# Tuning a nanobody against the enamine deaminase RidA

The nanobody in this study covers a largely helical surface of the enamine deaminase RidA from an unclassified Chloroflexota bacterium. Acidic and basic side chains dominate this surface, surrounding a small hydrophobic patch and bordering a short loop.

Target sequence: MPDRQLYSTRTKWEFQIGYSRAVRDGEHVRLAGTAGLDDNGAPVPGGAAAQMRRAFEIAERALKEVGARFEDVVMTRIYVKDATDIMDVSVVHGEVFRDIRPATTIVQAGFVDPGILVEIEMEALVRH

Starting nanobody: EVQLVESGGGLVQAGGSLRLSCVASGIDLRGYSIAWYRQPPGNERDWVATILRGAISYADSVKGRFTVSRDNAKNTLYLQMNSLEPEDTATYYCWDNYHDIWGQGTLVTVSS

Here is the predicted structure of the unmutated complex.
Amino acid sequence: MPDRQLYSTRTKWEFQIGYSRAVRDGEHVRLAGTAGLDDNGAPVPGGAAAQMRRAFEIAERALKEVGARFEDVVMTRIYVKDATDIMDVSVVHGEVFRDIRPATTIVQAGFVDPGILVEIEMEALVRH
Amino acid sequence: EVQLVESGGGLVQAGGSLRLSCVASGIDLRGYSIAWYRQPPGNERDWVATILRGAISYADSVKGRFTVSRDNAKNTLYLQMNSLEPEDTATYYCWDNYHDIWGQGTLVTVSS
């Protein structure tokens, strides 16, 4: 408990169901599924690629808050609503992770909010 | 300490071009999401473009006219602005998402 760091955006939903945006426990970091939402919580326009770029911006901030960076990421899990968007989101993943090359899973999935086209989980390992 | 310093603003005629620079110190720009924002006189700050490693995004209002590039050796981000319109008049800022650091801004005035 003393060594565990939690990052929350302090939404009513996070408080109600007891989840965090990011959790760090020692060297291990886990990011909850992150979608490409604007500051009002609406999916950004421009399709799955645009949503993925926005999701990475949000993930970057969450990693910072628990003392991690993209270079520390060892696993990404990508959930895509429509199979026709898989290539577009894969290209964006490559643009960010080309030199980092985390273990990566991409699957098709449904989302509670029908406007969400892509969602990303990450695991990182912070070494000094 | 992390610092971002913008330069290259000035007065330009409509249809003209300018190149803005954002010089970083205390960080390596390659590792972080860096964005250009602009604030028109008397208005809220608007997103212009973002670069995150190899991924680049643009606001619809500037797409096709503005180009972001990065010179890693100089640790500098550029915003090349072409086909400028009076609506592009604003103070332009660069922003480091990871550190939540803004530059001081550089004023661009586009006259008709």

Residues are numbered sequentially along each chain, not by an antibody convention. All structures and effects below come from a structure prediction model, and real binding may differ.

At the outset, the binder's CDR2 lies over the hydrophobic patch of target F56, F70 and V96. CDR1 reaches target E60, while CDR3 meets target E57, E60, R61 and K64 and the loop at A68 and R69. Each step is compared with the parent, meaning the best design so far.

## Step 1: S33R/R53N

With S33R in CDR1 and R53N in CDR2, predicted affinity falls sharply. In the parent, the backbone of binder S33 hydrogen-bonds to target E60. Binder R53 forms a salt bridge with target E71, hydrogen-bonds to the V96 backbone and lies against V96 and I100. The variant has no reliable placement on the target. Asparagine lacks the reach and charge of arginine, and the new arginine may crowd the interface, but either change could be responsible.

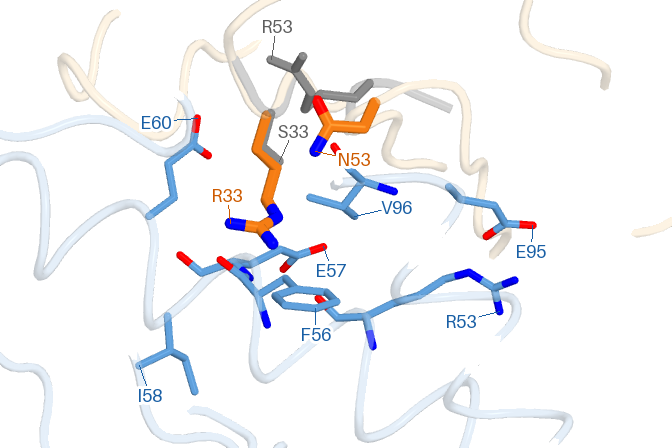
S33R/R53N laid onto the parent's pose near target F56, E57, E60 and V96, with old side chains gray, new ones orange and target residues blue. Dashes in these pictures mark polar contacts in a single prediction; the text follows the consensus of the predictions, so the two can differ.

## Step 2: D100V

The CDR3 substitution D100V greatly reduces predicted binding. Binder D100 rests against target R61 and forms a salt bridge with it, whereas the valine variant cannot be positioned with confidence. Valine offers nothing to a positive charge, so the lost ion pair is a likely cause.

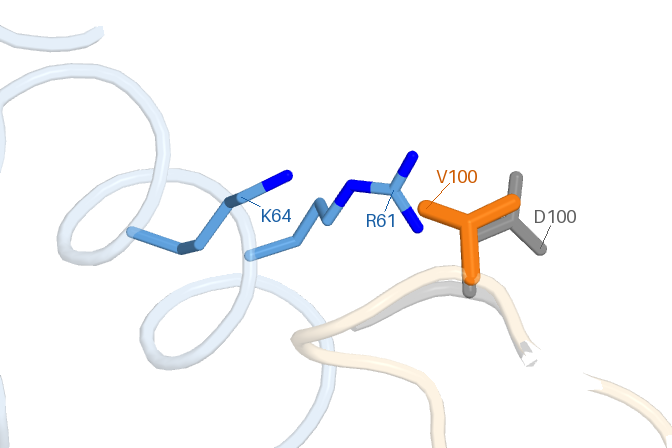
D100V laid onto the parent's pose, beside target R61 and K64.

## Step 3: L52E

The modelled interface deteriorates badly with L52E in CDR2. Binder L52 sits on target F56, F70 and V96, and with glutamate there the model finds no convincing complex. Burying a carboxylate among nonpolar groups strips away its water without supplying a partner, which probably explains the result.

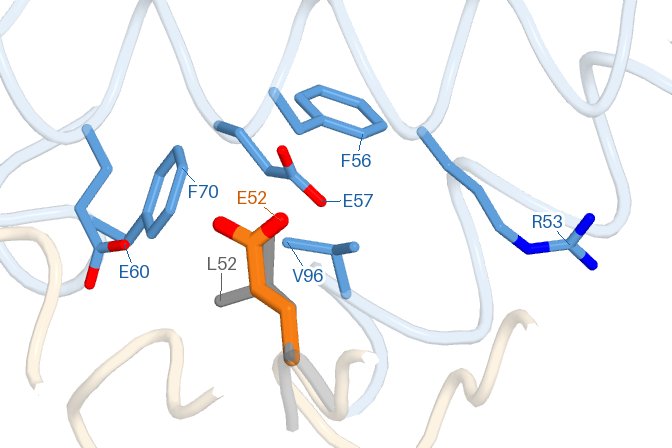
L52E laid onto the parent's pose, among target F56, E57, F70 and V96.

## Step 4: G31H

G31H in CDR1 leaves predicted binding essentially unchanged. Binder G31 only grazes target E60 and E71, while histidine leans on E71 and hydrogen-bonds to it. The new bond may do little more than replace one with water. The parent is retained.

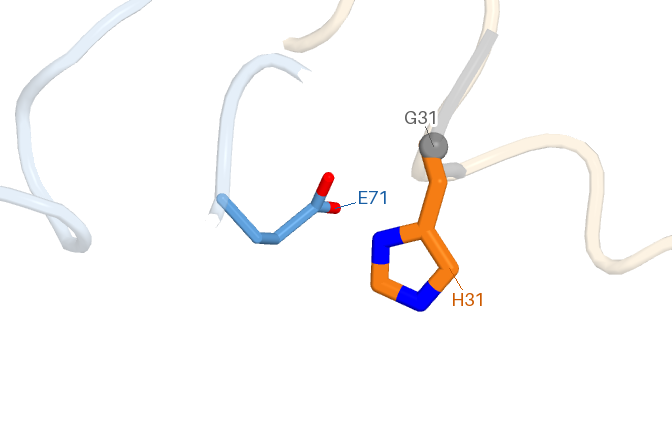
G31H beside target E71.

## Step 5: Y98W

Predicted affinity is much lower with Y98W in CDR3. Binder Y98 fits against target E60, K64 and R69 and hydrogen-bonds to the A68 backbone. The tryptophan variant has no dependable pose. Although still aromatic, tryptophan is wider and lacks the hydroxyl, so it may fit neither the space nor the hydrogen-bonding geometry.

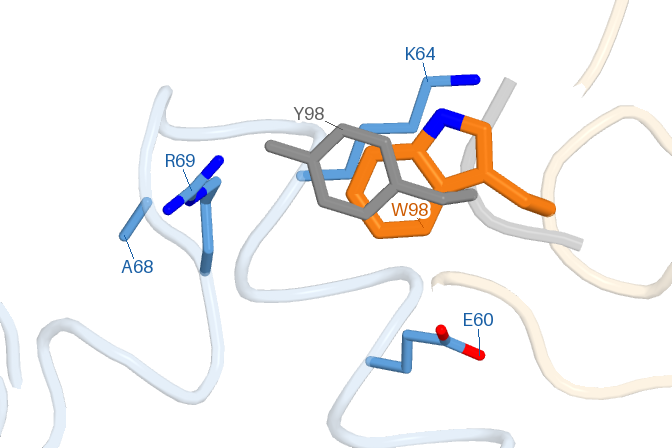
Y98W with target E60, K64, A68 and R69.

## Step 6: I56N/D100Q

Combining I56N in CDR2 with D100Q in CDR3 causes a large fall in predicted affinity. Binder I56 has only marginal contact with target R53, whereas binder D100 pairs with target R61. The variant's position is uncertain. Neutral glutamine cannot form a salt bridge, which agrees with step 2, although I56N may also contribute.

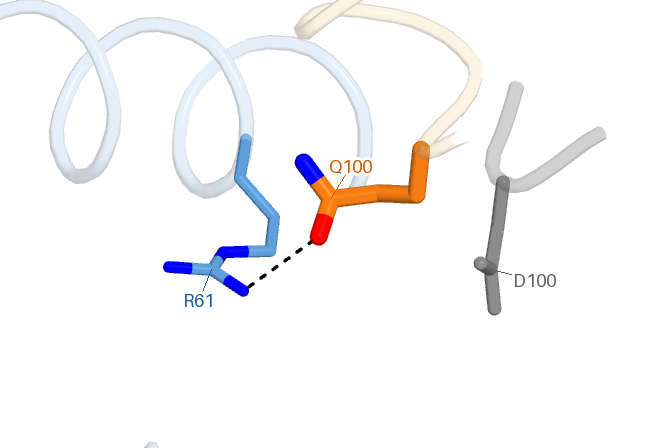
D100Q beside target R61.

## Step 7: Y32P/N97Y

Predicted binding is severely reduced by Y32P in CDR1 together with N97Y in CDR3. Binder Y32 just brushes target E60 and R69. Binder N97 hydrogen-bonds to target E60 and the E57 backbone, and its own backbone bonds to R61. No trustworthy pose remains. Proline could distort CDR1 and tyrosine could overfill a tight polar site, but the two effects cannot be separated.

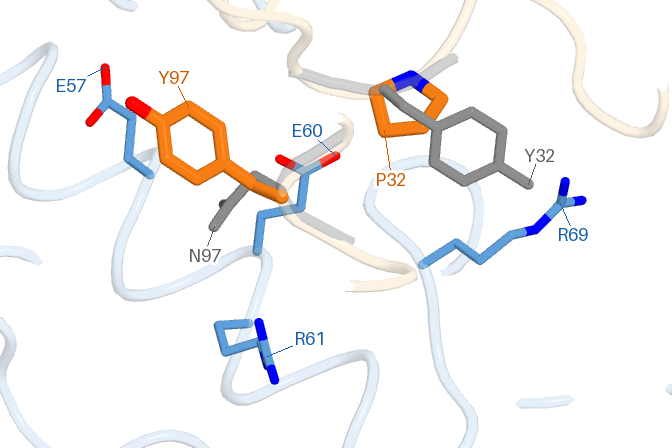
Y32P/N97Y laid onto the parent's pose, near target E57, E60, R61 and R69.

## Step 8: Y98T

With Y98T, the modelled interface deteriorates greatly, and the binder can no longer be placed reliably. Threonine keeps a hydroxyl but is probably too short to reach the target A68 backbone or cover E60, K64 and R69. Taken with step 5, this suggests that the site needs the ring and hydroxyl in tyrosine's particular arrangement.

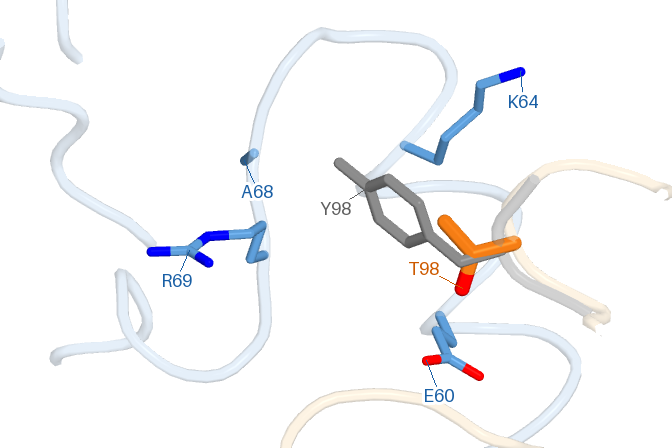
Y98T laid onto the parent's pose, facing target E60, K64, A68 and R69.

## Step 9: R53F/Y98E

R53F/Y98E gives a far lower predicted affinity and no credible pose. Phenylalanine at binder position 53 cannot form the salt bridge with target E71. Glutamate at binder position 98 might complement target K64 and R69, but it gives up the ring and approaches acidic E60. Either substitution could account for the loss.

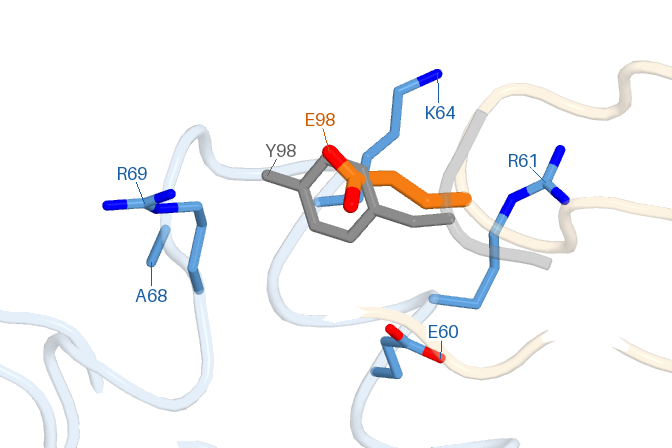
Y98E laid onto the parent's pose, near target E60, K64, A68 and R69.

## Step 10: S57R

Predicted affinity rises with S57R in CDR2. Binder S57 scarcely reaches target R53. Arginine extends along target A50, R53 and R54 and forms a salt bridge with target E57. The added packing and ion pair appear to outweigh the nearby positive charge of target R54. This variant becomes the parent.

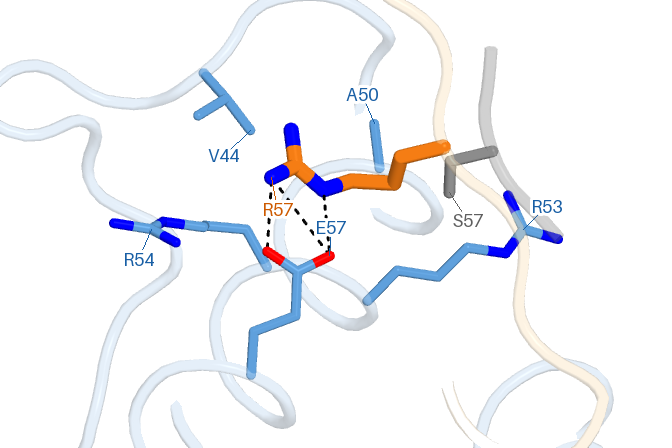
S57R with target A50, R53, R54 and E57.

## Step 11: S33G

S33G sharply reduces predicted binding. The pose shifts, and binder G33 makes no lasting contact where serine's backbone bonded to target E60. Binder R53 also loses its bond to the target V96 backbone, and binder R57 leaves target R53. Glycine could in principle make the same backbone bond, so serine may matter by holding the local shape.

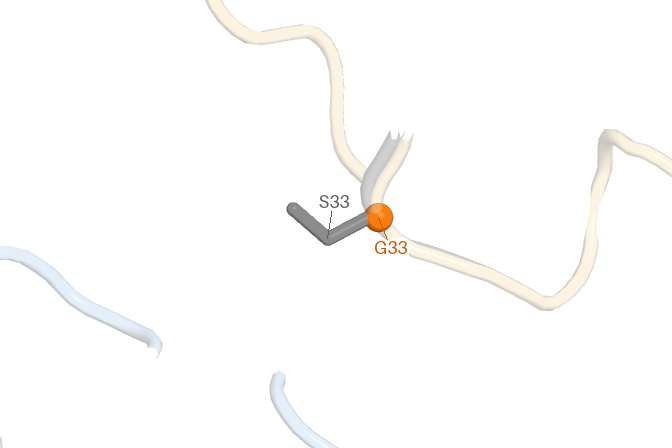
S33G with the parent binder laid onto the new pose, where no target residue is near enough to be drawn.

## Step 12: A55V

Predicted affinity drops steeply with A55V in CDR2. Valine touches target R53 and E95, just as alanine does. However, binder G54 loses its backbone hydrogen bond to target E95, and binder R53 loses its bond to the V96 backbone. The branched side chain probably wedges the loop out of position.

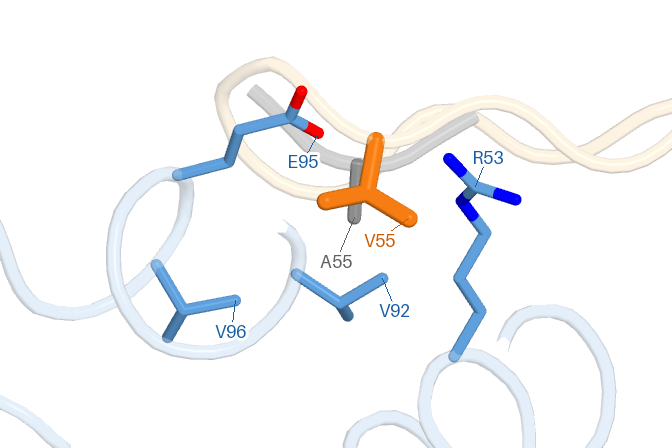
A55V among target R53, V92, E95 and V96.

## Step 13: G54R/W95F

The modelled interface improves with G54R in CDR2 and W95F in CDR3. Binder R54 keeps glycine's backbone bond to target E95, lies along E95 and R98, and forms a salt bridge with D99 despite the like charge of R98. Binder W95 only skims target R61, and F95 has no persistent contact.

Elsewhere, binder D100 gains salt bridges with target R61 and K64. Binder R53 loses its bond to the target V96 backbone, and binder N97 loses its bonds to target E60 and the E57 backbone. The new arginine is a plausible source of the gain, but neither substitution is tested alone. Both join S57R in the new parent.

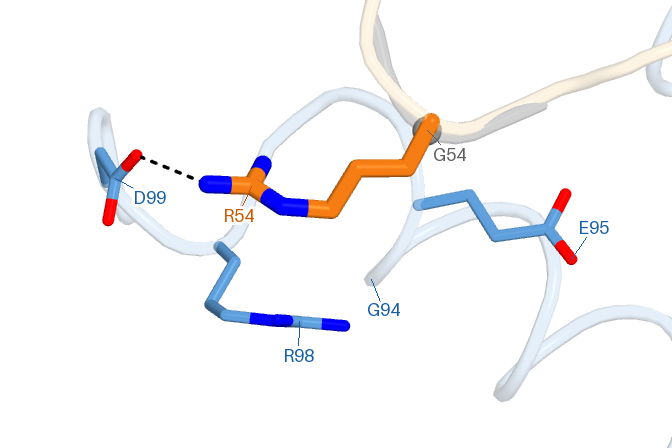
G54R with target G94, E95, R98 and D99.

## Step 14: L52F

Predicted affinity is lower with L52F. Binder L52 now contacts target F56, E57 and F70. Phenylalanine keeps F56 and F70 but exchanges E57 for E60 and V96. The loss is milder than with glutamate in step 3, suggesting that the patch needs a nonpolar side chain and prefers leucine's shape.

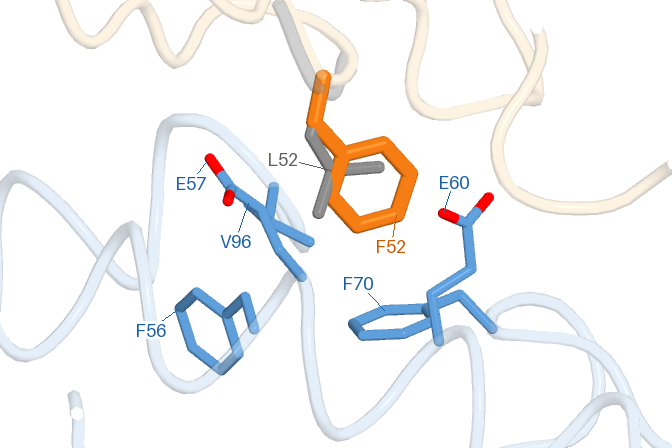
L52F among target F56, E57, E60, F70 and V96.

## Step 15: A55L

With A55L, predicted binding is heavily reduced. Leucine keeps alanine's contact with target R53 and trades E95 for F56 and V96. Binder R53 regains its bond to the target V96 backbone and its contact with I100. However, binder T50 and L52 come away from target E57, and binder Y98 from target E60. As with valine, extra bulk seems to disturb the fit of other residues.

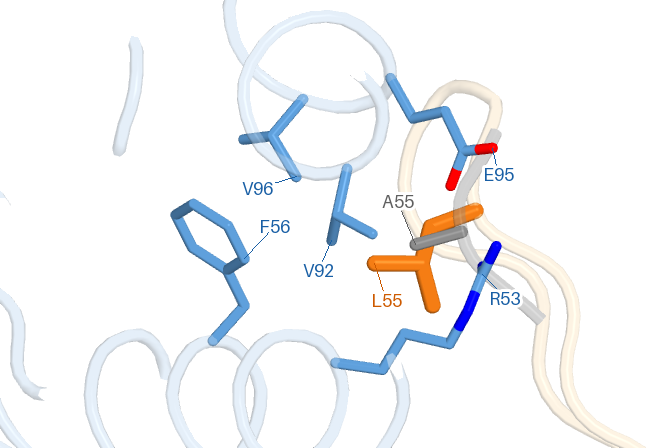
A55L among target R53, F56, E95 and V96.

## Step 16: N97I/Y98E

The modelled interface deteriorates severely under the CDR3 pair N97I/Y98E, leaving the pose undetermined. In the parent, the binder N97 backbone bonds to target R61, and binder Y98 keeps its earlier contacts along with a backbone bond to target K64. Losing tyrosine is a plausible cause, given steps 5 and 8, but isoleucine may also fit poorly in these polar surroundings.

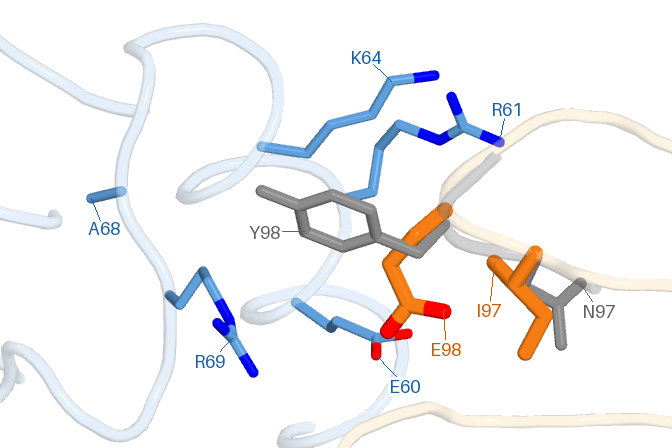
N97I/Y98E laid onto the parent's pose, near target E60, R61, K64 and R69.

## Step 17: G31S

Predicted binding stays about the same with G31S. Where glycine hardly meets the target, serine hydrogen-bonds to E71, and binder R53 recovers its bond to the target V96 backbone. As in step 4, extra hydrogen bonding brings no clear benefit, and the parent is kept.

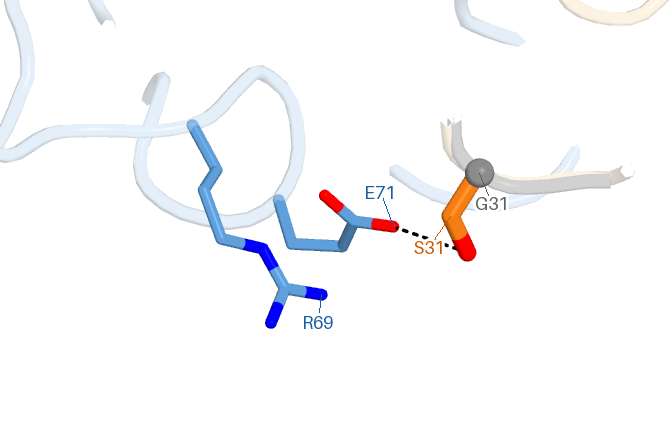
G31S near target R69 and E71.

## Step 18: R57S

R57S makes predicted affinity fall a long way. Serine gives up the salt bridge with target E57 and the packing along target R53 and R54, keeping only a faint touch on R53. Binder L52 moves from target E57 to V96, and binder N97 regains its bond to target E60, but these changes do not compensate. The reversal supports the value of arginine here, even with G54R/W95F present.

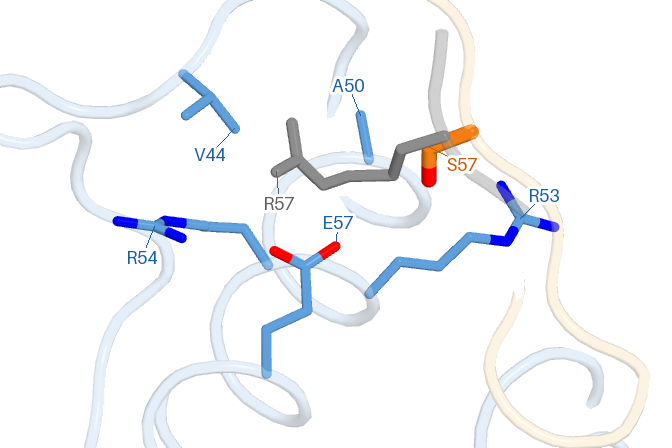
R57S with target A50, R53, R54 and E57.

## Step 19: S33R/L52I

Predicted affinity is far lower with S33R/L52I, and the model settles on no convincing pose. The parent's binder S33 bonds through its backbone to target E60, and binder L52 rests on target F56, E57 and F70. Arginine may be too large, as suspected in step 1, while isoleucine branches closer to the backbone than leucine and may pack differently. Neither is tested alone.

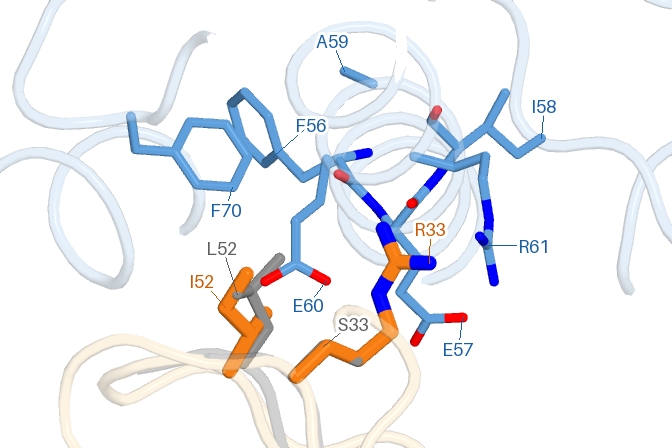
S33R/L52I laid onto the parent's pose, near target F56, E57, E60 and F70.

## The resulting design

The best design is that of step 13, carrying G54R/S57R/W95F. Its predicted affinity is far higher than that of the starting nanobody, and its interface is modelled with confidence.

Final nanobody: EVQLVESGGGLVQAGGSLRLSCVASGIDLRGYSIAWYRQPPGNERDWVATILRRAIRYADSVKGRFTVSRDNAKNTLYLQMNSLEPEDTATYYCFDNYHDIWGQGTLVTVSS

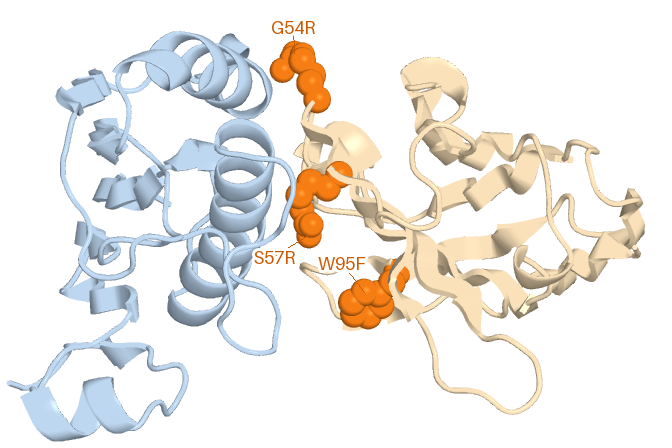
The whole complex, with the target pale blue, the binder pale orange and the side chains changed by G54R/S57R/W95F as orange spheres.

## What this target wants from a binder

The predictions favor a closely fitted core ringed by complementary charges. In CDR2, leucine at binder position 52 covers target F56 and F70, and alanine at position 55 leaves the loop room to sit against target E95. Long, positive side chains reach the surrounding acids: binder R57 pairs with target E57, binder R53 with target E71, and binder R54 with target D99. The evidence is strongest for R57, since the other positions change only in combinations.

In CDR3, the predictions favor tyrosine at position 98, against target E60, K64 and R69 and the A68 backbone, and aspartate at position 100, facing target R61 and K64. In CDR1, serine at position 33 appears to support the backbone bond to target E60, whereas position 31 accepts histidine or serine without gain.

The changes to avoid are a negative charge or an aromatic ring at binder position 52, added bulk at 55, glycine at 33, a return to serine at 57, replacement of Y98 and loss of the charge at 100. In these models, a new contact is of little use if it displaces those already holding the binder in place.